# Substitutions in a minibinder against a YraN family protein

The target is a YraN family protein from Alphaproteobacteria.

Target sequence: MARWIWWIMGVMHLICHRIYVRHVKTLSLNRMHSSTSYSKGLFAEFLARMYLRMHGCRIIKSRYITGRNTNRAEIDIIARYKDTLIFIEVKRRNNLQCAWDAITPTQAVRLRRAAETYIITHNWRGDARFDAIMVCGWKIHWIKNAI

Starting binder sequence: MTFKELYEKYKNDPKFSERDAVKEILENADEYLEALKEKNNDPELNKEGFKEYLKEALDEGKADFVIEHLKKALGV

Backbone model:
């Protein structure tokens, strides 16, 4: 229950209502030019970063990419909380699909390889863990130790 | 000023933009964060994280989202 307080239920409702009202005023100029799933993914990651920051994490890197072709891996967010480095997968779902999604074995292998590259390249010697953040509509679920 | 006063200025002064409002919130972040902690019973909200959220929102053109967020979170 308390983890839903940050859930901006009124903001989500008002954003939908405001989009309707603001169509006349119009303008979300960036939104008019970026109405794709790419834009929705960027907003989900913005929400994830906001949530992490408000809860004391420092955002180190977004969209860390390593490897090529079938070995290509991306970590959506790398954050730090005290002496722990957190590698985060952001999962976006439709409101009608609020079921929890596990990180698949294939995703886990790729995430671990990308995280290892980051740790070695940056000589990180502290703790590390893997989390997931599910963005389901405007609802945020932070799943700690998701691997 | 309180967020209620800030929001009324934003609504009533066409020269006072959402960016101006978020800059005011950022300049006085302690006051607004304490109001958020109190209203939402969440004393663990992080000050530097709040500032970084506001800064990113300004940089990404999302000041309007911040205004709506705080309006709801503070019950204005």
């Amino acid at each position: 229950m308390a983890r839903w307080i940050w859930w901006i239920m009124g903001v989500m409702h008002l954003i939908c209502h405001r989009i309707y009202v603001r169509h006349v005023k119009t303008l979300s100029l960036n939104r008019m030019h970026s109405s794709t799933s790419y834009s929705k993914g960027l907003f989900a990651e913005f929400l994830a970063r906001m949530y992490l920051r408000m809860h004391g994490c420092r955002i180190i890197k977004s969209r860390y990419i390593t490897g090529r072709n079938t070995n290509r891996a991306e970590i959506d967010i790398i954050a730090r909380y005290k002496d722990t480095l957190i590698f985060i997968e952001v999962k976006r779902r439709n409101n009608l699909q609020c079921a929890w999604d596990a990180i698949t074995p294939t995703q886990a292998v790729r995430l671990r390889r990308a995280a290892e590259t980051y740790i070695i390249t940056h000589n990180w010697r502290g703790d590390a863990r893997f989390d997931a953040i599910m963005v389901c509509g405007w609802k945020i679920h932070w799943i700690k130790n998701a691997i | 000023m309180t967020f209620k006063e800030l929001y009324e200025k934003y609504k009533n002064d066409p020269k006072f933009s959402e960016r101006d409002a978020v800059k005011e919130i950022l300049e006085n972040a302690d006051e607004y964060l304490e109001a958020l902690k109190e209203k939402n019973n969440d004393p663990e909200l992080n000050k530097e994280g709040f500032k970084e959220y506001l800064k990113e929102a300004l940089d990404e053109g999302k000041a309007d989202f911040v205004i709506e967020h705080l309006k709801k979170a503070l019950g204005v």

No binding was measured, and every structure and outcome here is a computed prediction.

## Step 1: N46F and D64E

What effect do the binder substitutions N46F and D64E have on binding? It is predicted to suffer badly, so the starting design remains the current lead.

The binder's loop residue Asn46 makes a backbone-to-backbone hydrogen bond with target Met54 and rests against Gly56. Asp64, in binder helix 5, forms a salt bridge with target Arg18. The variant has no reliable pose, so its contacts are unknown. Phenylalanine may crowd the loop, or the longer glutamate may misplace the charge.

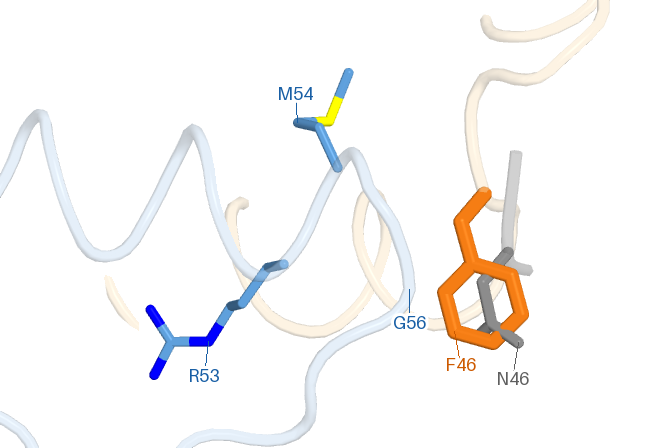
N46F near target Arg53, Met54 and Gly56, with the old side chain gray, the new one orange and target residues blue. The close-ups each come from a single predicted structure, whose polar contacts are dashed; some don't hold up in repeat predictions, and the text doesn't count them.

## Step 2: E18R, E56Q and F65I

Should we expect E18R, E56Q and F65I to boost binding? No, a steep decline is predicted, and they are dropped.

Binder Glu18, in helix 2, only grazes target Arg22. Glu56, in helix 4, lies against target Phe46 and forms salt bridges with Arg49 and Arg53, while Phe65, in helix 5, meets target Phe43. The variant cannot be placed with confidence. Losing acids near arginines and losing an aromatic ring are both plausible costs.

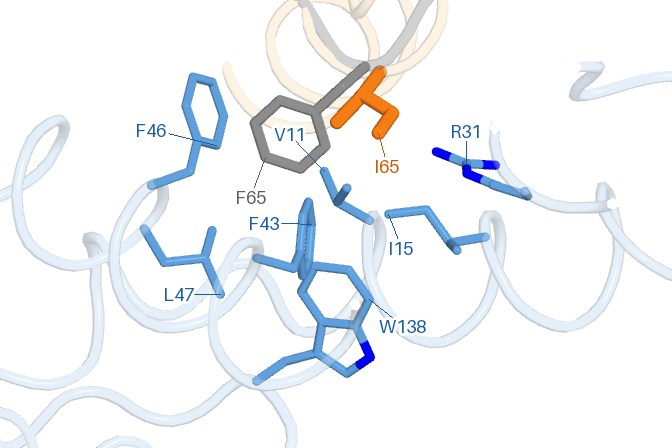
F65I overlaid on the earlier pose, near target Phe43, Phe46, Leu47 and Trp138.

## Step 3: E56L, E60V and K71R

How do E56L, E60V and K71R change engagement with the target? They weaken it greatly in the model, and the current lead stays.

Binder Glu60 and Lys71 have no lasting target contact, which makes position 56 the natural suspect: leucine cannot form salt bridges with the target's arginines. With several substitutions and no dependable pose, that remains an inference.

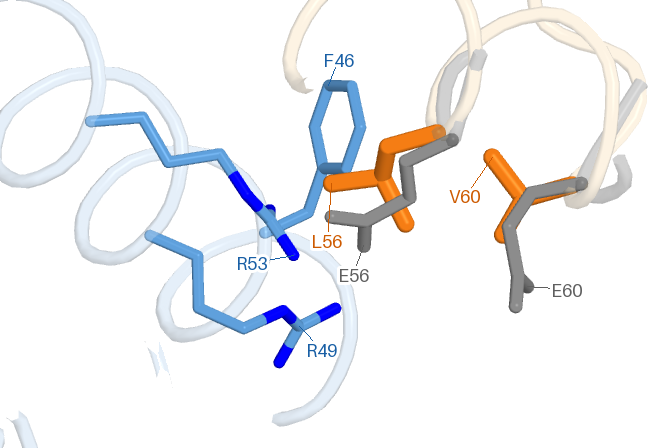
E56L and E60V overlaid on the earlier pose, near target Phe46, Arg49 and Arg53.

## Step 4: E44D and K72W

Are E44D and K72W harmful or helpful to the complex? They are predicted to be helpful, and both enter the current lead.

Binder loop position 44 brushes target Met54 with either acid. In helix 5, Lys72 touches target Val11, whereas Trp72 lies against target Trp138 and Lys139. The pose shifts, and binder Phe65 also reaches Trp138 while Asn46 gains packing against Met54. A broad indole ring plausibly suits the target's tryptophan, although neither substitution is tested alone.

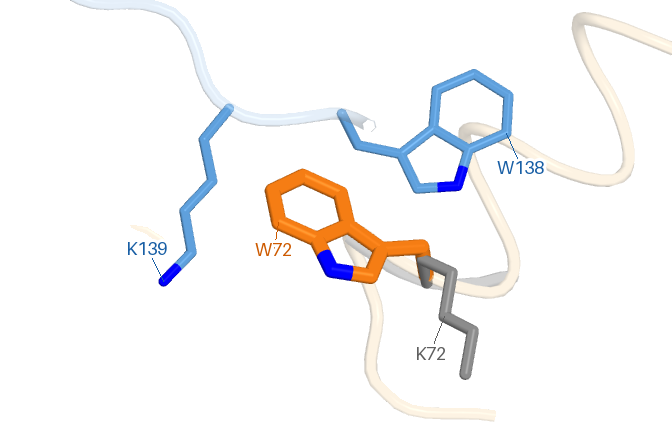
K72W beside target Trp138 and Lys139, with the old binder overlaid on the new pose.

## Step 5: D44L, N46S and G49Y

With D44L, N46S and G49Y, does the binder hold more tightly or more loosely than the current lead? Much more loosely, by prediction, so none is kept.

Binder Asp44, Asn46 and Gly49 all lie by target Met54, with Gly49 also skimming Arg53. No convincing pose emerges. Serine retains the backbone atoms for the hydrogen bond at 46, but it may shape the loop differently, and tyrosine may not fit where glycine sits.

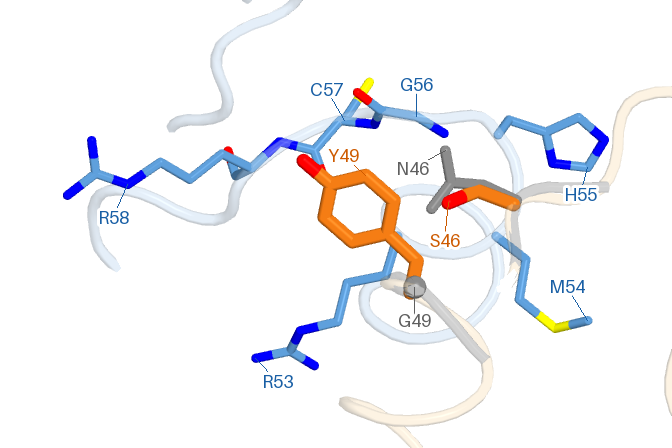
G49Y and N46S overlaid on the earlier pose, near target Arg53, Met54, His55 and Gly56.

## Step 6: E56N and F65Y

What is the call on E56N and F65Y: keep, cut or indifferent? Cut, since predicted binding worsens sharply.

Binder Phe65 now sits among target Phe43, Phe46, Leu47 and Trp138, a hydrophobic patch where a hydroxyl may lack a partner. Asparagine at 56 is shorter than glutamate and offers no charge to target Arg49 and Arg53. Either could explain why the model finds no clear pose.

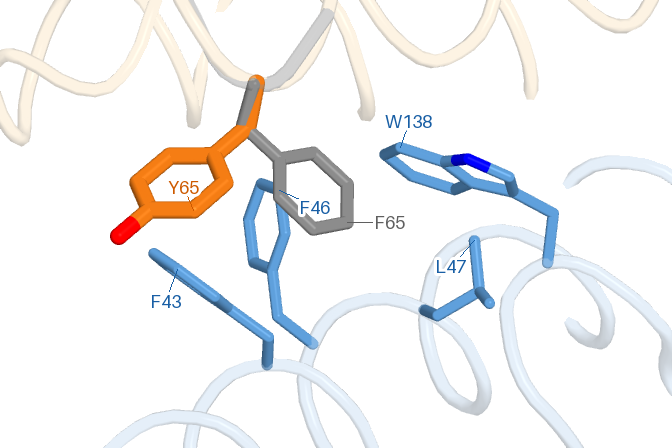
F65Y overlaid on the earlier pose, near target Phe43, Phe46, Leu47 and Trp138.

## Step 7: E56R, E60L and K62M

What effect do E56R, E60L and K62M have on binding? It suffers heavily in the prediction, and the current lead is unchanged.

Binder Arg56 lies against target Met50 and Arg53, replacing salt bridges with like charges at close range. Leu60 only grazes target Phe46, and Met62 keeps the Phe46 contact of Lys62. As the pose moves, binder Asp42 gains target His55 and binder His69 loses Met50. Repulsion at 56 is a likely contributor.

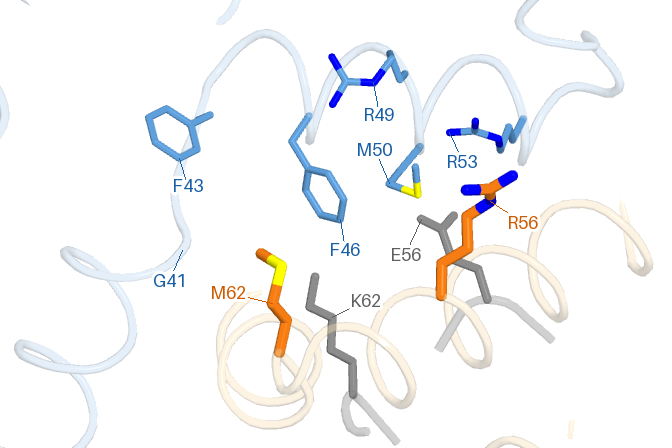
E56R and K62M near target Phe43, Phe46, Arg49, Met50 and Arg53.

## Step 8: E56L and E60G

Should we expect E56L and E60G to boost binding? No, the model points to a large decline, and both are discarded.

Binder Leu56 touches target Arg53 without a salt bridge, and Gly60 has no stable contact. In the shifted pose, binder positions 53, 56 and 62 all lose target Phe46. New contacts from binder Asn46 to His55 and Tyr53 to Met54 apparently do not compensate. Glycine may also loosen helix 4.

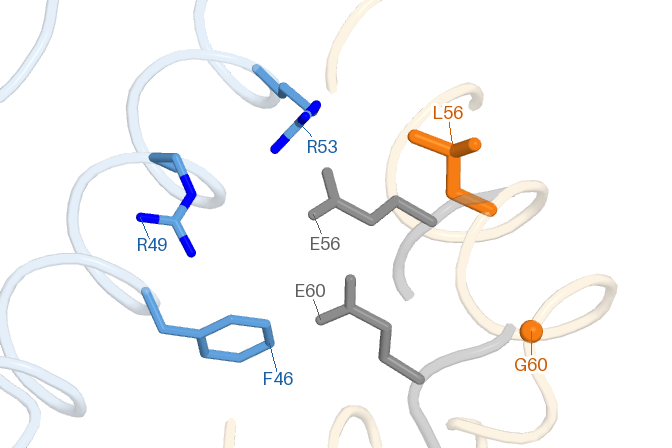
E56L and E60G near target Phe46, Arg49 and Arg53.

## Step 9: F50H

How does F50H change engagement with the target? It is predicted to strengthen it, and His50 joins the current lead.

Either ring at this helix 4 position rests against target Met54, but the pose changes. Binder Asn40 and Leu45 now meet target Tyr51, and Asp42 hydrogen-bonds to it. Binder Asn46 gives up its packing against Met54 and Gly56, and Tyr53 leaves target Phe46. The benefit may come from this reseating, since the local contact does not explain it.

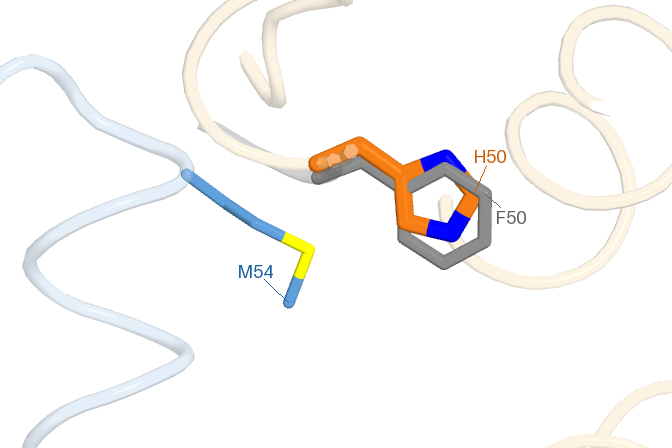
F50H beside target Met54, with the old binder overlaid on the new pose.

## Step 10: W72R

Is W72R harmful or helpful to the complex? It is predicted to be very harmful, so Trp72 stays.

Binder Trp72 lies against target Trp138 and Lys139, and with arginine the model settles on no trustworthy pose. This version of the binder seems to depend on the large ring, and a positive charge near Lys139 may add to the cost.

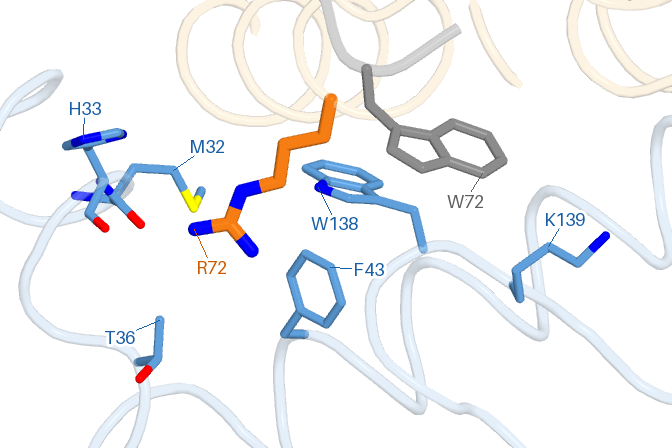
W72R overlaid on the earlier pose, near target Trp138 and Lys139.

## Step 11: F16D, H69I and W72V

Does the variant with F16D, H69I and W72V bind more tightly or more loosely than the current lead? Far more loosely, according to the model, and it is set aside.

Binder His69 and Trp72 both contact target Trp138, and branched aliphatic side chains may cover it poorly. Loop residue Phe16 has no regular target contact, though an acid there could disturb the binder's fold. The pose is too uncertain to tell.

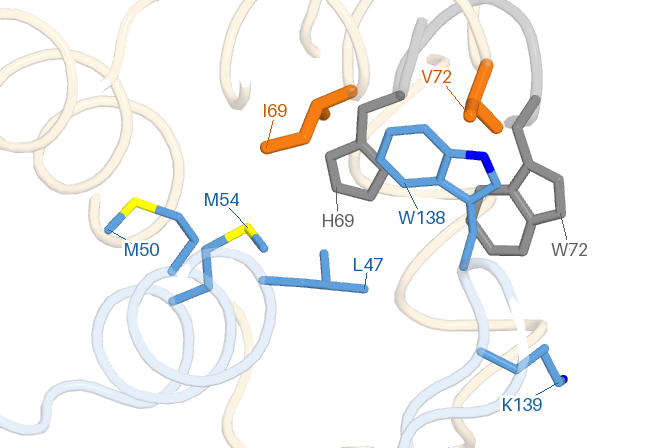
W72V and H69I overlaid on the earlier pose, near target Met50, Trp138 and Lys139.

## Step 12: Y10R, E52R and E56F

Do we keep Y10R, E52R and E56F, cut them, or call it indifferent? Indifferent: predicted binding is about flat, and the current lead stays.

Neither new arginine holds a target contact. Binder Phe56 trades the salt bridge with target Arg53 for packing against Met50 and Arg53. The pose shifts, with binder Asn40 hydrogen-bonding to the backbone of target Ile140, while Asn46 loses its hydrogen bond to Met54 and His50 its contact there. An acid at 56 is therefore not indispensable, perhaps because a large ring can make up for it.

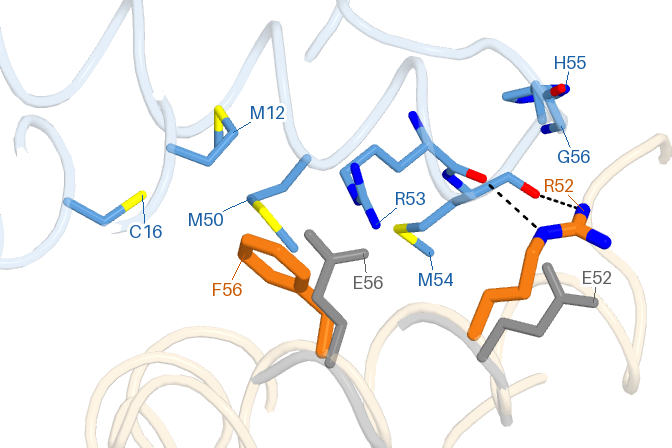
E56F and E52R near target Met50, Arg53 and Met54, with the old binder overlaid on the new pose.

## Step 13: H50F, F65L and W72R

What effect do H50F, F65L and W72R have on binding? It is predicted to improve, and all three pass into the current lead.

Binder Phe50 still rests on target Met54. Leu65 keeps target Phe43, Phe46 and Trp138 while exchanging Leu47 for Met32, and Arg72 meets Trp138 but not Lys139. In the new pose, the contacts with target Tyr51 disappear, binder Tyr53 and Glu56 regain Phe46, and Asn46 regains Gly56.

W72R alone is costly in step 10, and H50F undoes the gain of step 9, so context matters. Leucine may seat helix 5 in a way that accommodates arginine, but no single substitution can take the credit.

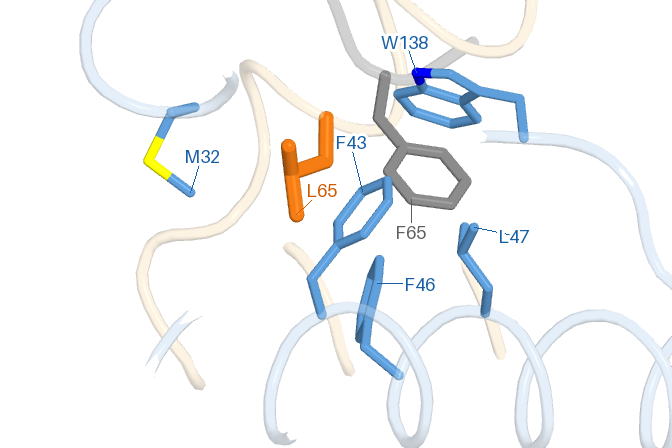
F65L among target Met32, Phe43, Phe46, Leu47 and Trp138.

## Step 14: Y53F and L65Y

Should we expect Y53F and L65Y to boost binding? No, a severe drop is predicted, and neither is retained.

Binder Tyr53, in helix 4, lies against target Phe46 and Met50, and Leu65 occupies the hydrophobic patch. Moving a hydroxyl from one site to the other leaves no credible pose. Tyr65 also accompanies a loss in step 6, again with another substitution.

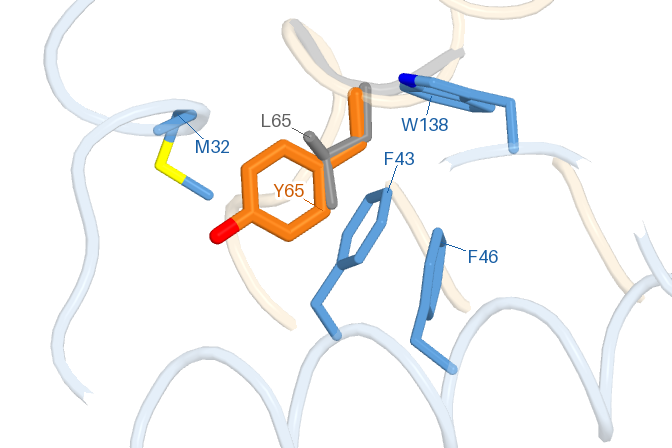
L65Y overlaid on the earlier pose, near target Met32, Phe43, Phe46 and Trp138.

## Step 15: A57I

How does A57I change engagement with the target? It weakens it drastically in the model, so alanine stays.

Binder Ala57, in helix 4, sets its methyl group against target Phe46. The isoleucine variant cannot be positioned reliably. There is probably too little room for a branched side chain, however well its hydrophobicity matches the ring.

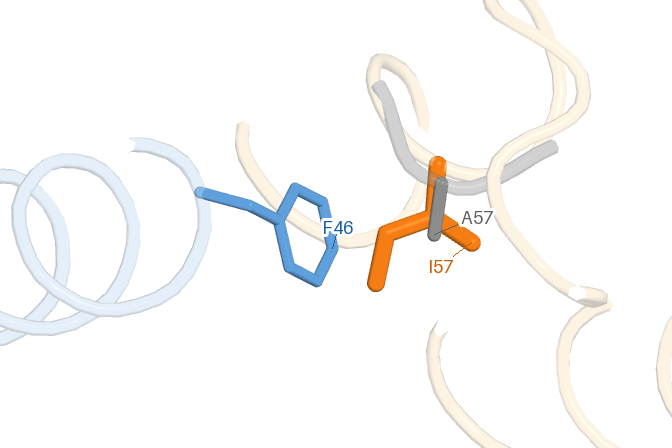
A57I overlaid on the earlier pose, beside target Phe46.

## Step 16: L65H

Is L65H harmful or helpful to the complex? It is strongly harmful in the prediction, and Leu65 remains.

Binder His65 still touches target Phe43 and Phe46 but loses Met32 and Trp138. This isolated substitution suggests that the patch prefers a nonpolar side chain to a polar ring.

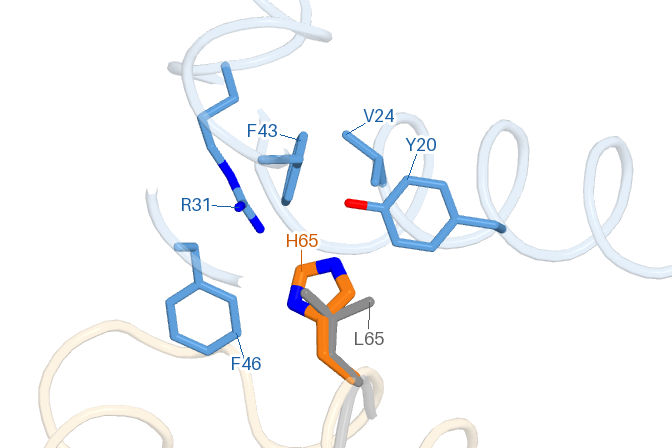
L65H near target Phe43 and Phe46, with the old binder overlaid on the new pose.

## Step 17: Y10A and Y53F

Do Y10A and Y53F make binding tighter or looser than in the current lead? Much looser, the model predicts, and both are rejected.

Binder Tyr10, in helix 1, now lies against target Lys25, which alanine is unlikely to reach. Phenylalanine at 53 retains the ring that meets target Phe46 and Met50 but lacks the hydroxyl. With no firm pose, the two effects cannot be separated.

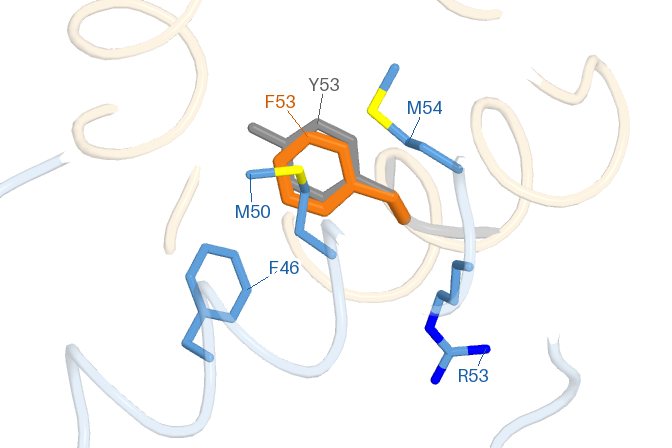
Y53F overlaid on the earlier pose, near target Phe46, Met50, Arg53 and Met54.

## Step 18: E52Y

Is E52Y one to keep, cut or regard with indifference? Cut, as predicted binding falls steeply.

Binder Glu52, in helix 4, only skims target Arg53, yet the variant has no dependable pose. So light a contact does not explain the loss. Since Arg52 is tolerated in the combination of step 12, charge alone is a doubtful explanation.

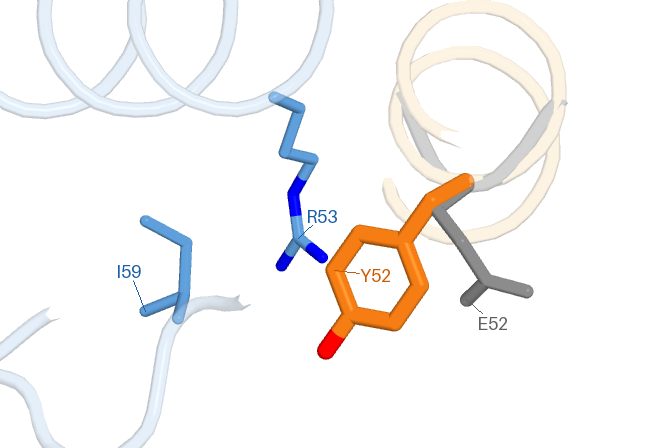
E52Y overlaid on the earlier pose, near target Arg53 and Ile59.

## Step 19: Y53F and L65F

What effect do Y53F and L65F have on binding? It is predicted to suffer greatly, and the current lead stands.

Binder Tyr53 and Leu65 both contact target Phe46, and replacing them leaves the pose unresolved. Phe65 serves in earlier leads, whereas every variant with Phe53 fares badly. That casts suspicion on losing the hydroxyl, although Y53F is never tested alone and Tyr53 shows no hydrogen bond to the target.

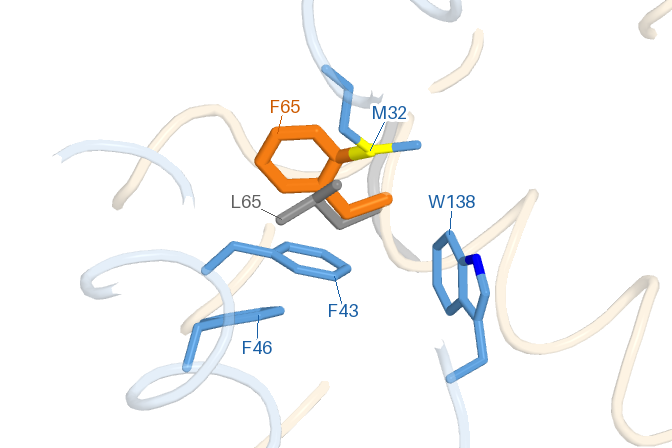
L65F near target Met32, Phe43, Phe46 and Trp138.

## The resulting design

The best design comes from step 13 and differs from the start by E44D, F65L and K72R. Its interface is modelled with confidence, and its predicted binding is far better than the starting design's.

Final binder sequence: MTFKELYEKYKNDPKFSERDAVKEILENADEYLEALKEKNNDPDLNKEGFKEYLKEALDEGKADLVIEHLKRALGV

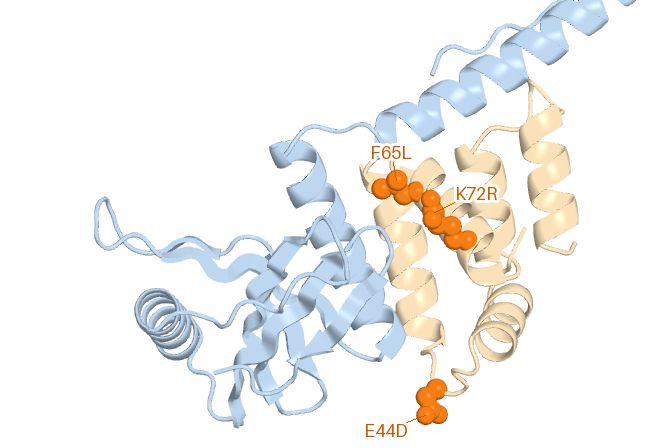
The final complex, with the target pale blue, the binder pale orange and side chains that differ from the start as orange spheres.

## What this target wants from a binder

The predictions favor a nonpolar side chain at binder position 65, best seen with leucine, against target Met32, Phe43, Phe46 and Trp138. Binder Glu68, His69 and Arg72 add cover for Trp138. Position 72 seems to want a large side chain, with tryptophan or arginine suitable depending on the rest of the binder.

Around target Phe46, the predictions favor keeping binder Tyr53, a small Ala57 and the packing of Lys62. Binder Glu56 pairs with target Arg49 and Arg53, and Glu60 with Arg49. Of the replacements at 56, only phenylalanine holds level, in one combination. At target Met54, the favored arrangement is a ring at binder position 50, with Leu45 alongside and the backbone hydrogen bond from Asn46.

The clearest things to avoid are isoleucine at 57, histidine at 65 and tyrosine at 52, each predicted to be costly alone. Arginine at 56, tyrosine at 65, phenylalanine at 53 and replacements of Asn46 also look unfavorable, though they appear only alongside other substitutions.